Engineer: The target is a bacterial toxin: MKHYLLSPEAKTDITNIRQYTTQQWGKTQADKYILRLRERMRWLADNPMLGRARDEIKEGYRSFSEGDHVIFYRMAGSAIEVIGIPHQNMDIEQNLSSGNLLLPDIADYEPEDG

The starting antibody Fv, numbered sequentially along each chain, is: VH: QVQLQESGPGLVKPSETLSLTCTVSGGSISDGFYYWGWIRQPPGKGLEWIGSISYSGLTDYNPSLKSRVTISVDTSKNQFSLKMNSMTAADTAVYYCARDEYMQDKSTGDYGPGAFAYWGQGTLVTVSS VL: QSALTQPPSVSGAPGQRVAISCTGSSAKLGRNNNVHWYQQLPRTAPKLLIYGASNRLSGVPDRFSGSQSGTSASLVITGLQPEDEADYFCQSKELILNISVFGTGTKVTVL

In silico complex, binder last:
């Protein structure tokens, strides 16, 4: 089974999602939601072409919606790199144009298995 | 093409446990693209989602039924199952299994929230003494 | 969670237009593309008709159309045909908790 890498931005997104979801629905539901997101990221590592091409944002970027979030990723050798997990109501093009929220620092990646 | 078929008893005594199995053919439960759901319909009434399960066993349940429902998956048999405890006459219904799958939005190209695209034929379960 | 609200019935003559509303809380219907529609003929399983608010499943006639705005969604049948007489259910999903909710159902009668 192939695996995924989380960029620093994606790791921050997961932390923020867990915190917000815990406040709204409690720890048990937050843990389930995070597990669901991680399982989707594993699935995308095995099926990377099923995400929508997002070359209009940056060449090679792809996305897939899960729950209230959009998983942004790109190919990274035999794995995928998850570059951000923004909320689906966020203006993705505007946020990516600002260069902060969805453009991860690629210098510090770690493989993630859920 | 994928087909789903419910099996189990058509009659259950009050207070007993209902046990149903859905057998999937023409497709694989191991595919993480799908969720596998149970939905019921009392005679002459509407549809009620009972719960769903992923290929890895992650379950979600209708909050009103959660305390009495267990859904499980057996990927080696390509089956998923429903157990519902403490059955009463109010639980008399047609029970359906269905495949919940992501559907691609034609305008955006993104996959949106899943829909139940394939259903079994349903099985009537009567709760009677 | 309570069901999504639909009118119990609507009717029209052949060739006419009928519309079925589906309403719920903002937690269930407060986003685009999260409502699906099913047709159920007597003594049969429901059949997916429209997904993601407005996308017709392959083989569904173009006289069926759907839309969603705010906490309301709508299924419209134009050019009503006798074979459209059925029950119609909307369905949405609360996306964080992954909870599916069906509407109360609408019987369409062709006069």
């Amino acid at each position: 089974m192939k695996h995924y890498l989380l960029s620093p931005e994606a790791k921050t997104d997961i932390t923020n999602i867990r915190q917000y979801t815990t406040q709204q629905w409690g720890k048990t539901q937050a843990d389930k939601y995070i597990l669901r997101l991680r399982e989707r990221m594993r699935w995308l590592a095995d099926n990377p072409m099923l995400g929508r091409a997002r070359d209009e944002i940056k060449e090679g970027y792809r996305s897939f919606s899960e729950g209230d979030h959009v998983i942004f990723y790109r190919m990274a050798g035999s794995a995928i790199e998850v570059i951000g997990i923004p909320h689906q109501n966020m203006d993705i093009e505007q946020n990516l144009s600002s260069g902060n929220l969805l453009l991860p620092d690629i210098a510090d990646y770690e493989p993630e298995d859920g | 093409q994928v087909q789903l078929q419910e099996s189990g008893p058509g009659l259950v005594k009050p207070s007993e446990t209902l046990s149903l199995t859905c057998t999937v053919s023409g497709g694989s439960i191991s595919d993480g693209f799908y969720y596998w759901g149970w939905i019921r319909q009392p005679p002459g009434k509407g549809l009620e989602w009972i719960g769903s399960i992923s290929y890895s066993g992650l379950t979600d349940y209708n909050p009103s039924l959660k305390s009495r429902v267990t859904i499980s998956v057996d990927t080696s048999k390509n089956q998923f199952s429903l157990k519902m405890n403490s059955m009463t006459a109010a639980d008399t219904a047609v029970y359906y299994c269905a495949r919940d799958e992501y559907m691609q939005d034609k305008s955006t190209g993104d996959y949106g929230p899943g829909a139940f695209a394939y259903w079994g034929q349903g099985t009537l379960v009567t709760v009677s003494s | 969670q309570s069901a999504l609200t639909q009118p119990p019935s609507v009717s029209g003559a052949p060739g006419q237009r009928v519309a079925i509303s589906c309403t719920g809380s903002s937690a269930k219907l407060g986003r685009n593309n999260n409502v699906h529609w099913y047709q159920q003929l007597p003594r049969t399983a429901p059949k997916l008709l429209i997904y993601g608010a407005s996308n017709r499943l392959s083989g569904v006639p173009d006289r069926f159309s759907g839309s969603q705005s705010g906490t309301s969604a709508s299924l419209v049948i134009t050019g009503l045909q006798p074979e459209d007489e059925a029950d119609y259910f909307c369905q949405s999903k609360e996306l964080i908790l992954n909870i599916s909710v069906f509407g109360t159902g609408t019987k369409v009668t062709v006069l």

Analyst: All structures and binding effects here are predicted by computation, with nothing measured experimentally.

Engineer: What does heavy Y102Q do?

Analyst: Predicted affinity stays about the same, so the starting design remains the incumbent. In CDR-H3, the tyrosine hydrogen-bonds to target R40 and E66 and rests against R40 and F64. Glutamine keeps the R40 bond and gives up the rest, but adds a bond to the backbone of target S65, which may offset the loss of the ring.

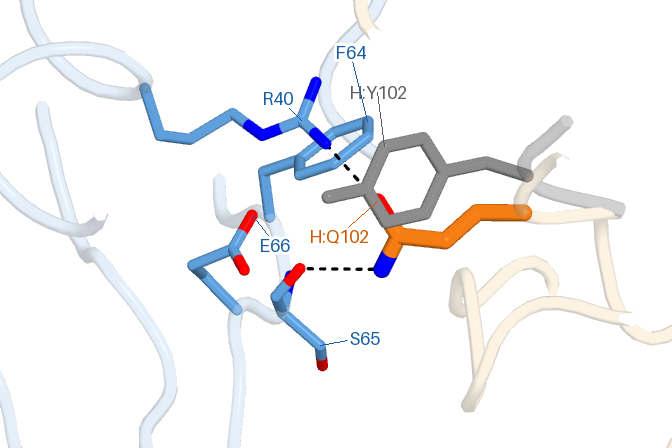
Heavy Y102Q, with the old side chain in gray, the new one in orange, and target R40, F64, S65 and E66 in blue. Each close-up shows one of several predicted models, with close polar atoms joined by dashes; the description keeps to bonds found in a majority of the models.

Engineer: How about a larger ring in that loop, heavy Y111W?

Analyst: It is computed to be neutral and is not kept. Tryptophan lies against target F64 as tyrosine does, and adds a hydrogen bond to the backbone of target L50. Such a bond may only repay the cost of separating its partners from water.

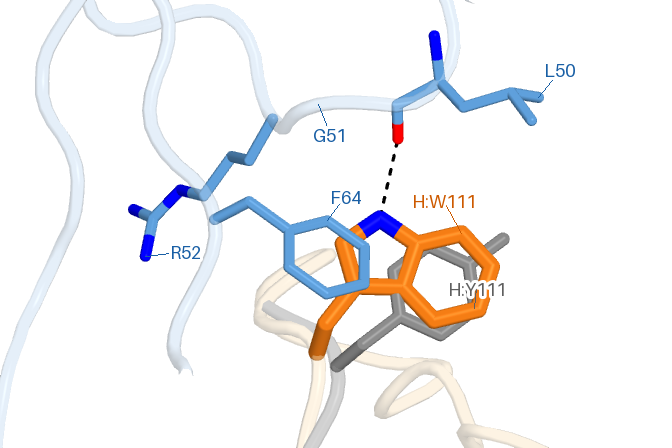
Heavy Y111W beside target L50, G51, R52 and F64.

Engineer: And heavy G109D?

Analyst: No appreciable change in affinity is expected, and the incumbent stands. This CDR-H3 glycine has no lasting contact with the toxin, and aspartate only grazes target R52. The charges are complementary, but no salt bridge forms.

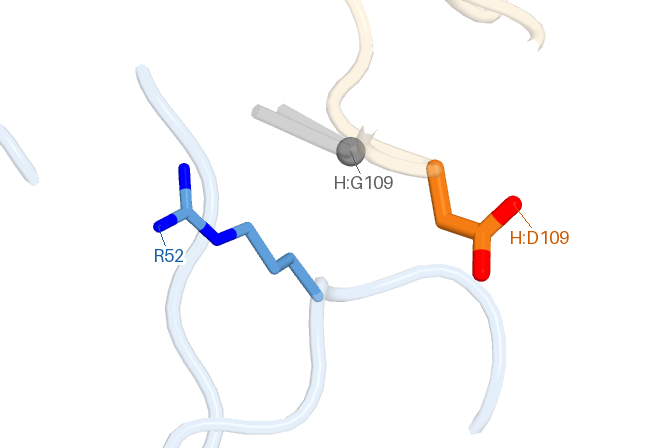
Heavy G109D with target R52.

Engineer: What happens next door with heavy D110I?

Analyst: Predicted affinity decreases, so aspartate stays. It leans on target R52 and forms a salt bridge with it, whereas isoleucine keeps only the packing. The backbone hydrogen bond from heavy G32 to target R40 also disappears. A hydrocarbon side chain probably suits this polar spot poorly.

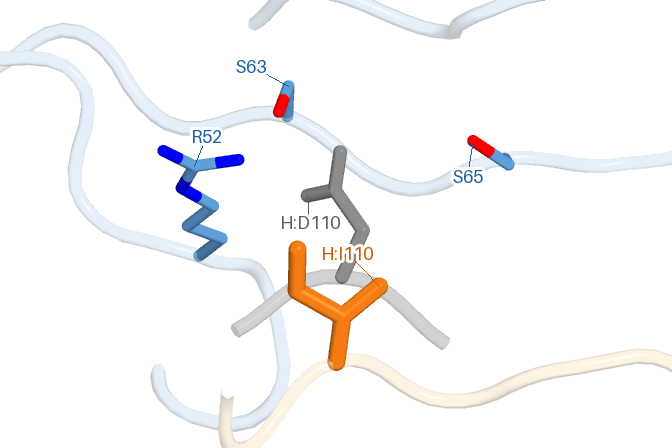
Heavy D110I near target R52, S63 and S65.

Engineer: How does heavy L58Y fare in CDR-H2?

Analyst: This mutant is a predicted loss and is set aside. Leucine sits against target K32 and R36, and tyrosine touches both while also reaching L35. The contacts alone do not explain the loss, though a rigid ring may fit this helix less comfortably.

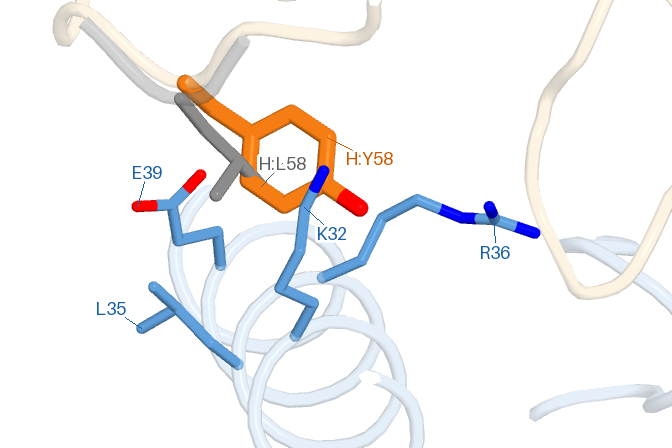
Heavy L58Y alongside target K32, L35, R36 and E39.

Engineer: Returning to CDR-H3, what about heavy Y102K?

Analyst: It is predicted to improve binding and becomes the incumbent. Lysine gives up the tyrosine's contacts with target R40 and E66, but keeps the packing against F64 and hydrogen-bonds to the S65 backbone. Glutamine reaches that backbone too, without the F64 contact, so the benefit may come from doing both. Lysine's long hydrocarbon stem and terminal amine suit that double role.

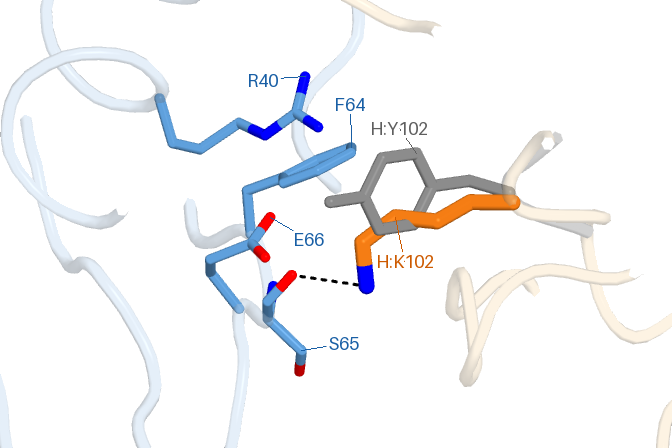
Heavy Y102K among target R40, F64, S65 and E66.

Engineer: With that lysine in place, what does heavy Y55S do?

Analyst: Predicted affinity increases, and the serine is carried forward. The CDR-H2 tyrosine only brushes target E39 and R42, and serine makes no persistent contact. Elsewhere, heavy F33 gains packing against target E39 and R40, while heavy L58 loses its contact with target K32. Removing a bulky, little-used ring may let the neighboring loop settle against the helix.

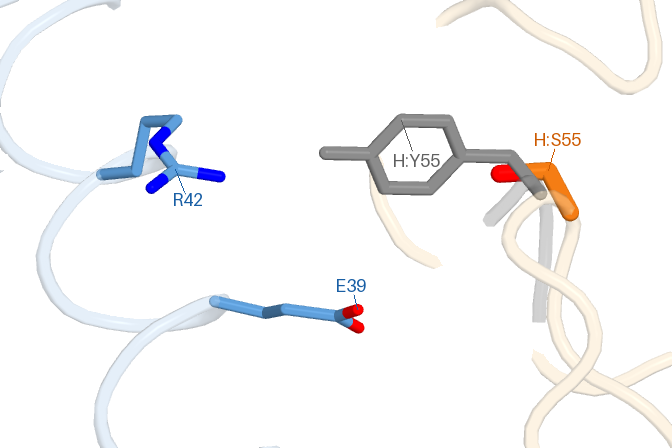
Heavy Y55S with target E39 and R42.

Engineer: And the adjacent mutation, heavy S54P?

Analyst: That is computed to be strongly unfavorable, and it is dropped. Serine has only a glancing contact with target E39, and proline has no stable one, yet the antibody shifts on the toxin. Heavy F33 comes away from target E39 and R40, and light N32 from target Q88. Proline restricts the backbone and lacks an amide hydrogen, so it plausibly distorts CDR-H2.

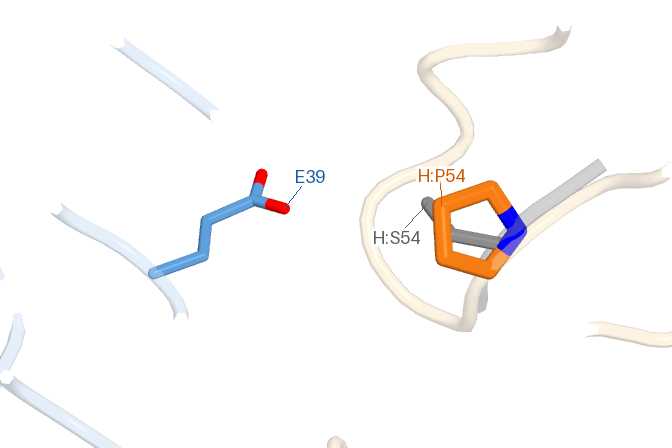
Heavy S54P with target E39.

Engineer: What is the result for heavy S56E?

Analyst: It is expected to reduce affinity, so the incumbent keeps its serine. That CDR-H2 residue hydrogen-bonds to target E39, while glutamate merely rests against it. The likely cost is exchanging a hydrogen-bond donor for an acid beside another acid.

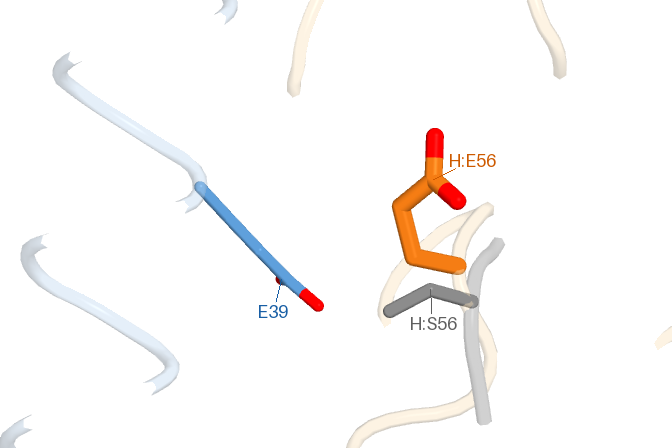
Heavy S56E next to target E39.

Engineer: On the other chain, how does light L95W do?

Analyst: It brings a large predicted loss and is discarded. In CDR-L3, both residues lie against target G67 and bond through their backbone to target R36. However, light I96 loses its own backbone bond to R36, and light N32 loses contact with target Q88. A salt bridge gained between light R31 and target D68 does not make up for it. The bulky indole may be displacing its neighbors.

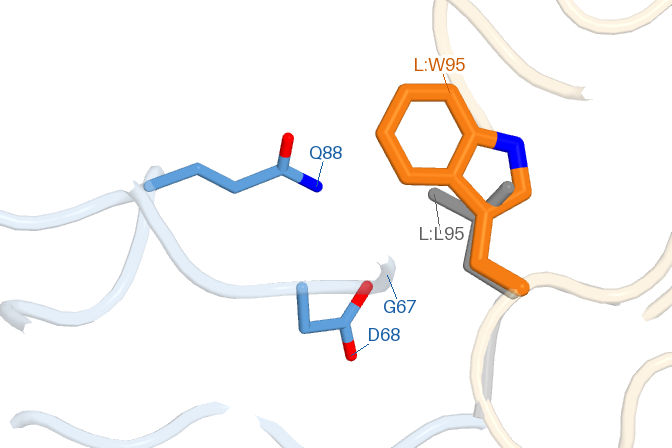
Light L95W with target G67, D68 and Q88.

Engineer: What about heavy F33D in CDR-H1?

Analyst: The mutation is predicted to impair binding, and phenylalanine stays. Its ring spans target E39, R40 and W43. Aspartate still touches W43 and forms a salt bridge with R40, but loses the packing against E39 and R40. Broad aromatic coverage seems to be worth more here than a charge pair.

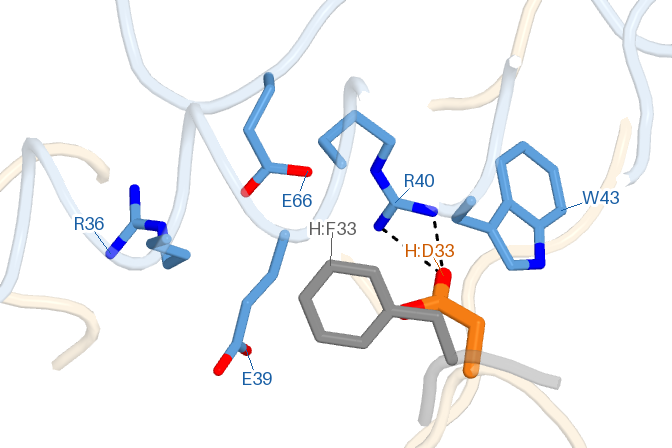
Heavy F33D with target residues including E39, R40 and W43.

Engineer: How does light I96V compare with the incumbent?

Analyst: It is computed to be favorable and takes over as the incumbent. Like isoleucine, valine in this CDR-L3 position nestles against target W25, Y33 and D68 and bonds through its backbone to R36. Elsewhere, heavy D110 stops packing against target R52. These contacts offer no clear explanation, although the smaller branched side chain may fit with less strain.

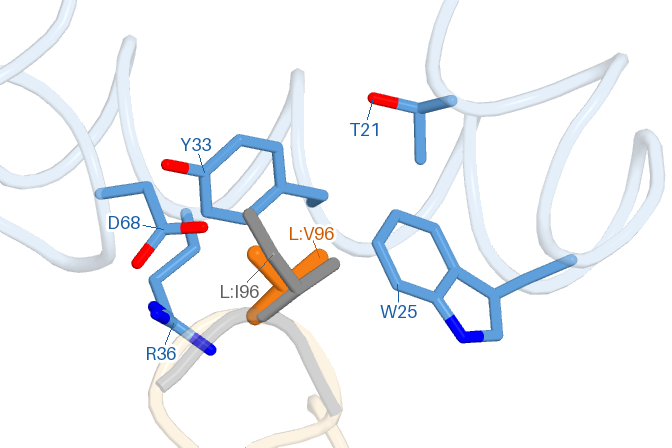
Light I96V among target T21, W25, Y33, R36 and D68.

Engineer: And light V96L at the same position?

Analyst: Predicted affinity decreases, so valine is retained. Leucine has the same target partners, and the differences appear in the heavy chain. Heavy D110 regains packing and a salt bridge with target R52 but loses a hydrogen bond to target S65. Heavy Y111 picks up target L50, while heavy Y35 loses target R36. Since valine also outperforms isoleucine, the site may prefer a compact side chain.

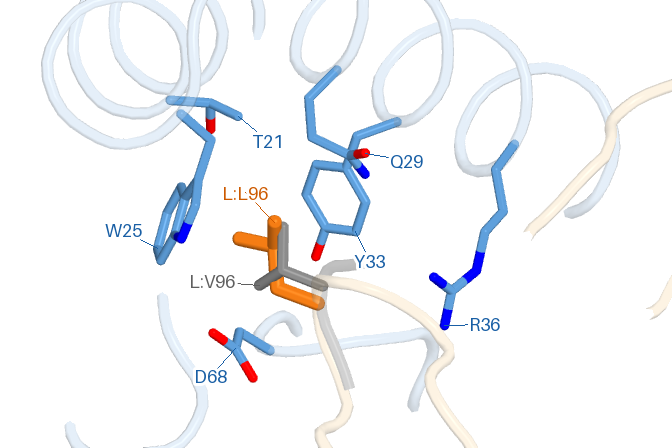
Light V96L with target residues including W25, Y33, R36 and D68.

Engineer: What does light L95D give?

Analyst: Predicted binding is essentially unchanged, and leucine stays. Aspartate preserves the backbone bond to target R36 and the contact with G67, and adds a hydrogen bond to the G67 backbone. It also puts negative charge near target E66, and light N98 loses its packing against target R36. These effects may cancel.

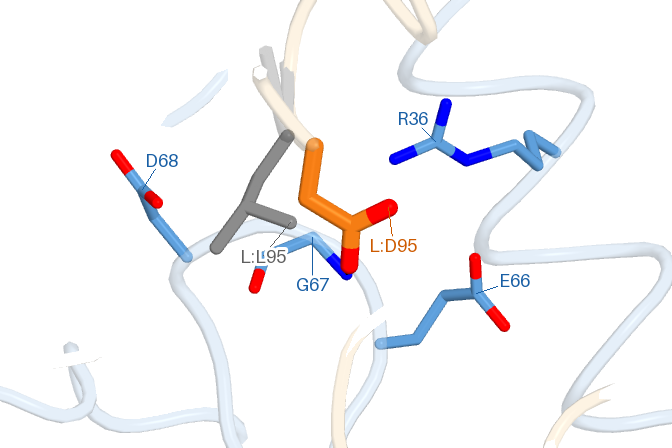
Light L95D beside target R36, E66, G67 and D68.

Engineer: How about heavy Y111F?

Analyst: This mutant is computed to be unfavorable and is not adopted. Both rings lie against target F64, so the contacts leave the result unexplained. Tyrosine and the tolerated tryptophan each carry a polar group that phenylalanine lacks, which might matter for solvation or loop shape.

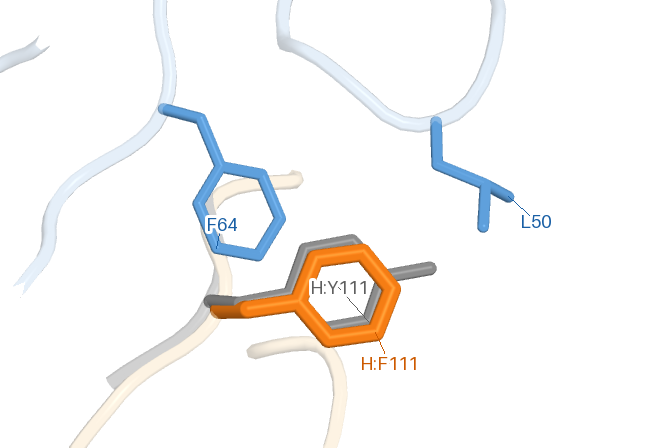
Heavy Y111F with target L50 and F64.

Engineer: What happens with heavy S56D?

Analyst: It is expected to reduce affinity sharply, leaving the incumbent in place. Aspartate gains a salt bridge with target R42, but replaces serine's hydrogen bond to E39 with close contact between like charges. Heavy F33 loses target E39 and R40, heavy D110 trades a bond to target S65 for a salt bridge with R52, and heavy L58 regains target K32. Both acids fare worse than serine here, which suggests that target E39 needs a donor.

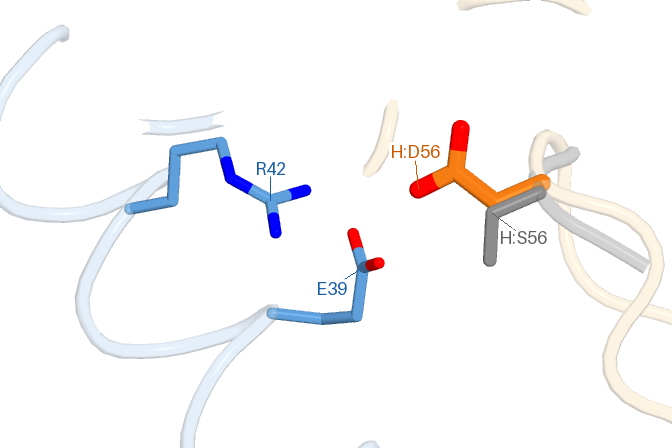
Heavy S56D near target E39 and R42.

Engineer: Which design comes out best overall?

Analyst: The one carrying heavy Y102K, heavy Y55S and light I96V. It shows a large predicted gain over the start, and its interface is modelled with confidence.

Its sequence is: VH: QVQLQESGPGLVKPSETLSLTCTVSGGSISDGFYYWGWIRQPPGKGLEWIGSISSSGLTDYNPSLKSRVTISVDTSKNQFSLKMNSMTAADTAVYYCARDEKMQDKSTGDYGPGAFAYWGQGTLVTVSS VL: QSALTQPPSVSGAPGQRVAISCTGSSAKLGRNNNVHWYQQLPRTAPKLLIYGASNRLSGVPDRFSGSQSGTSASLVITGLQPEDEADYFCQSKELVLNISVFGTGTKVTVL

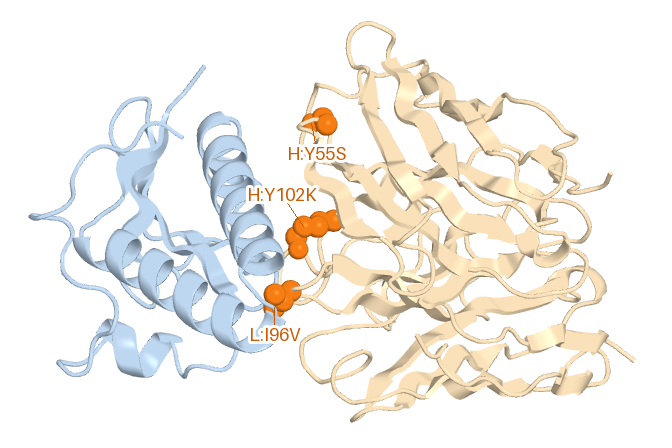
The whole final complex, with the target in pale blue, the binder in pale orange and the side chains that differ from the start as orange spheres.

Engineer: So what does this target want from a binder?

Analyst: Along the target helix from K32 to W43, the predictions favor an aromatic ring at heavy 33, a small hydrogen-bond donor at heavy 56, serine over tyrosine at heavy 55, and leucine over tyrosine at heavy 58. Heavy T59 and D60 hold target K32, though no mutant tests them.

Around target F64 and S65, they favor lysine at heavy 102, an aromatic with a polar group at heavy 111, and aspartate at heavy 110, which ends up bonding to S65 rather than R52. Against target W25 and Y33, compact valine is preferred at light 96, with the backbones of light 95 and 96 bonding to target R36.

The predictions argue against acids at heavy 33 or 56, proline at heavy 54, isoleucine at heavy 110, phenylalanine at heavy 111, and extra bulk at light 95 or 96. A new salt bridge brings no predicted gain in the mutants where it comes at the expense of existing packing or hydrogen bonds.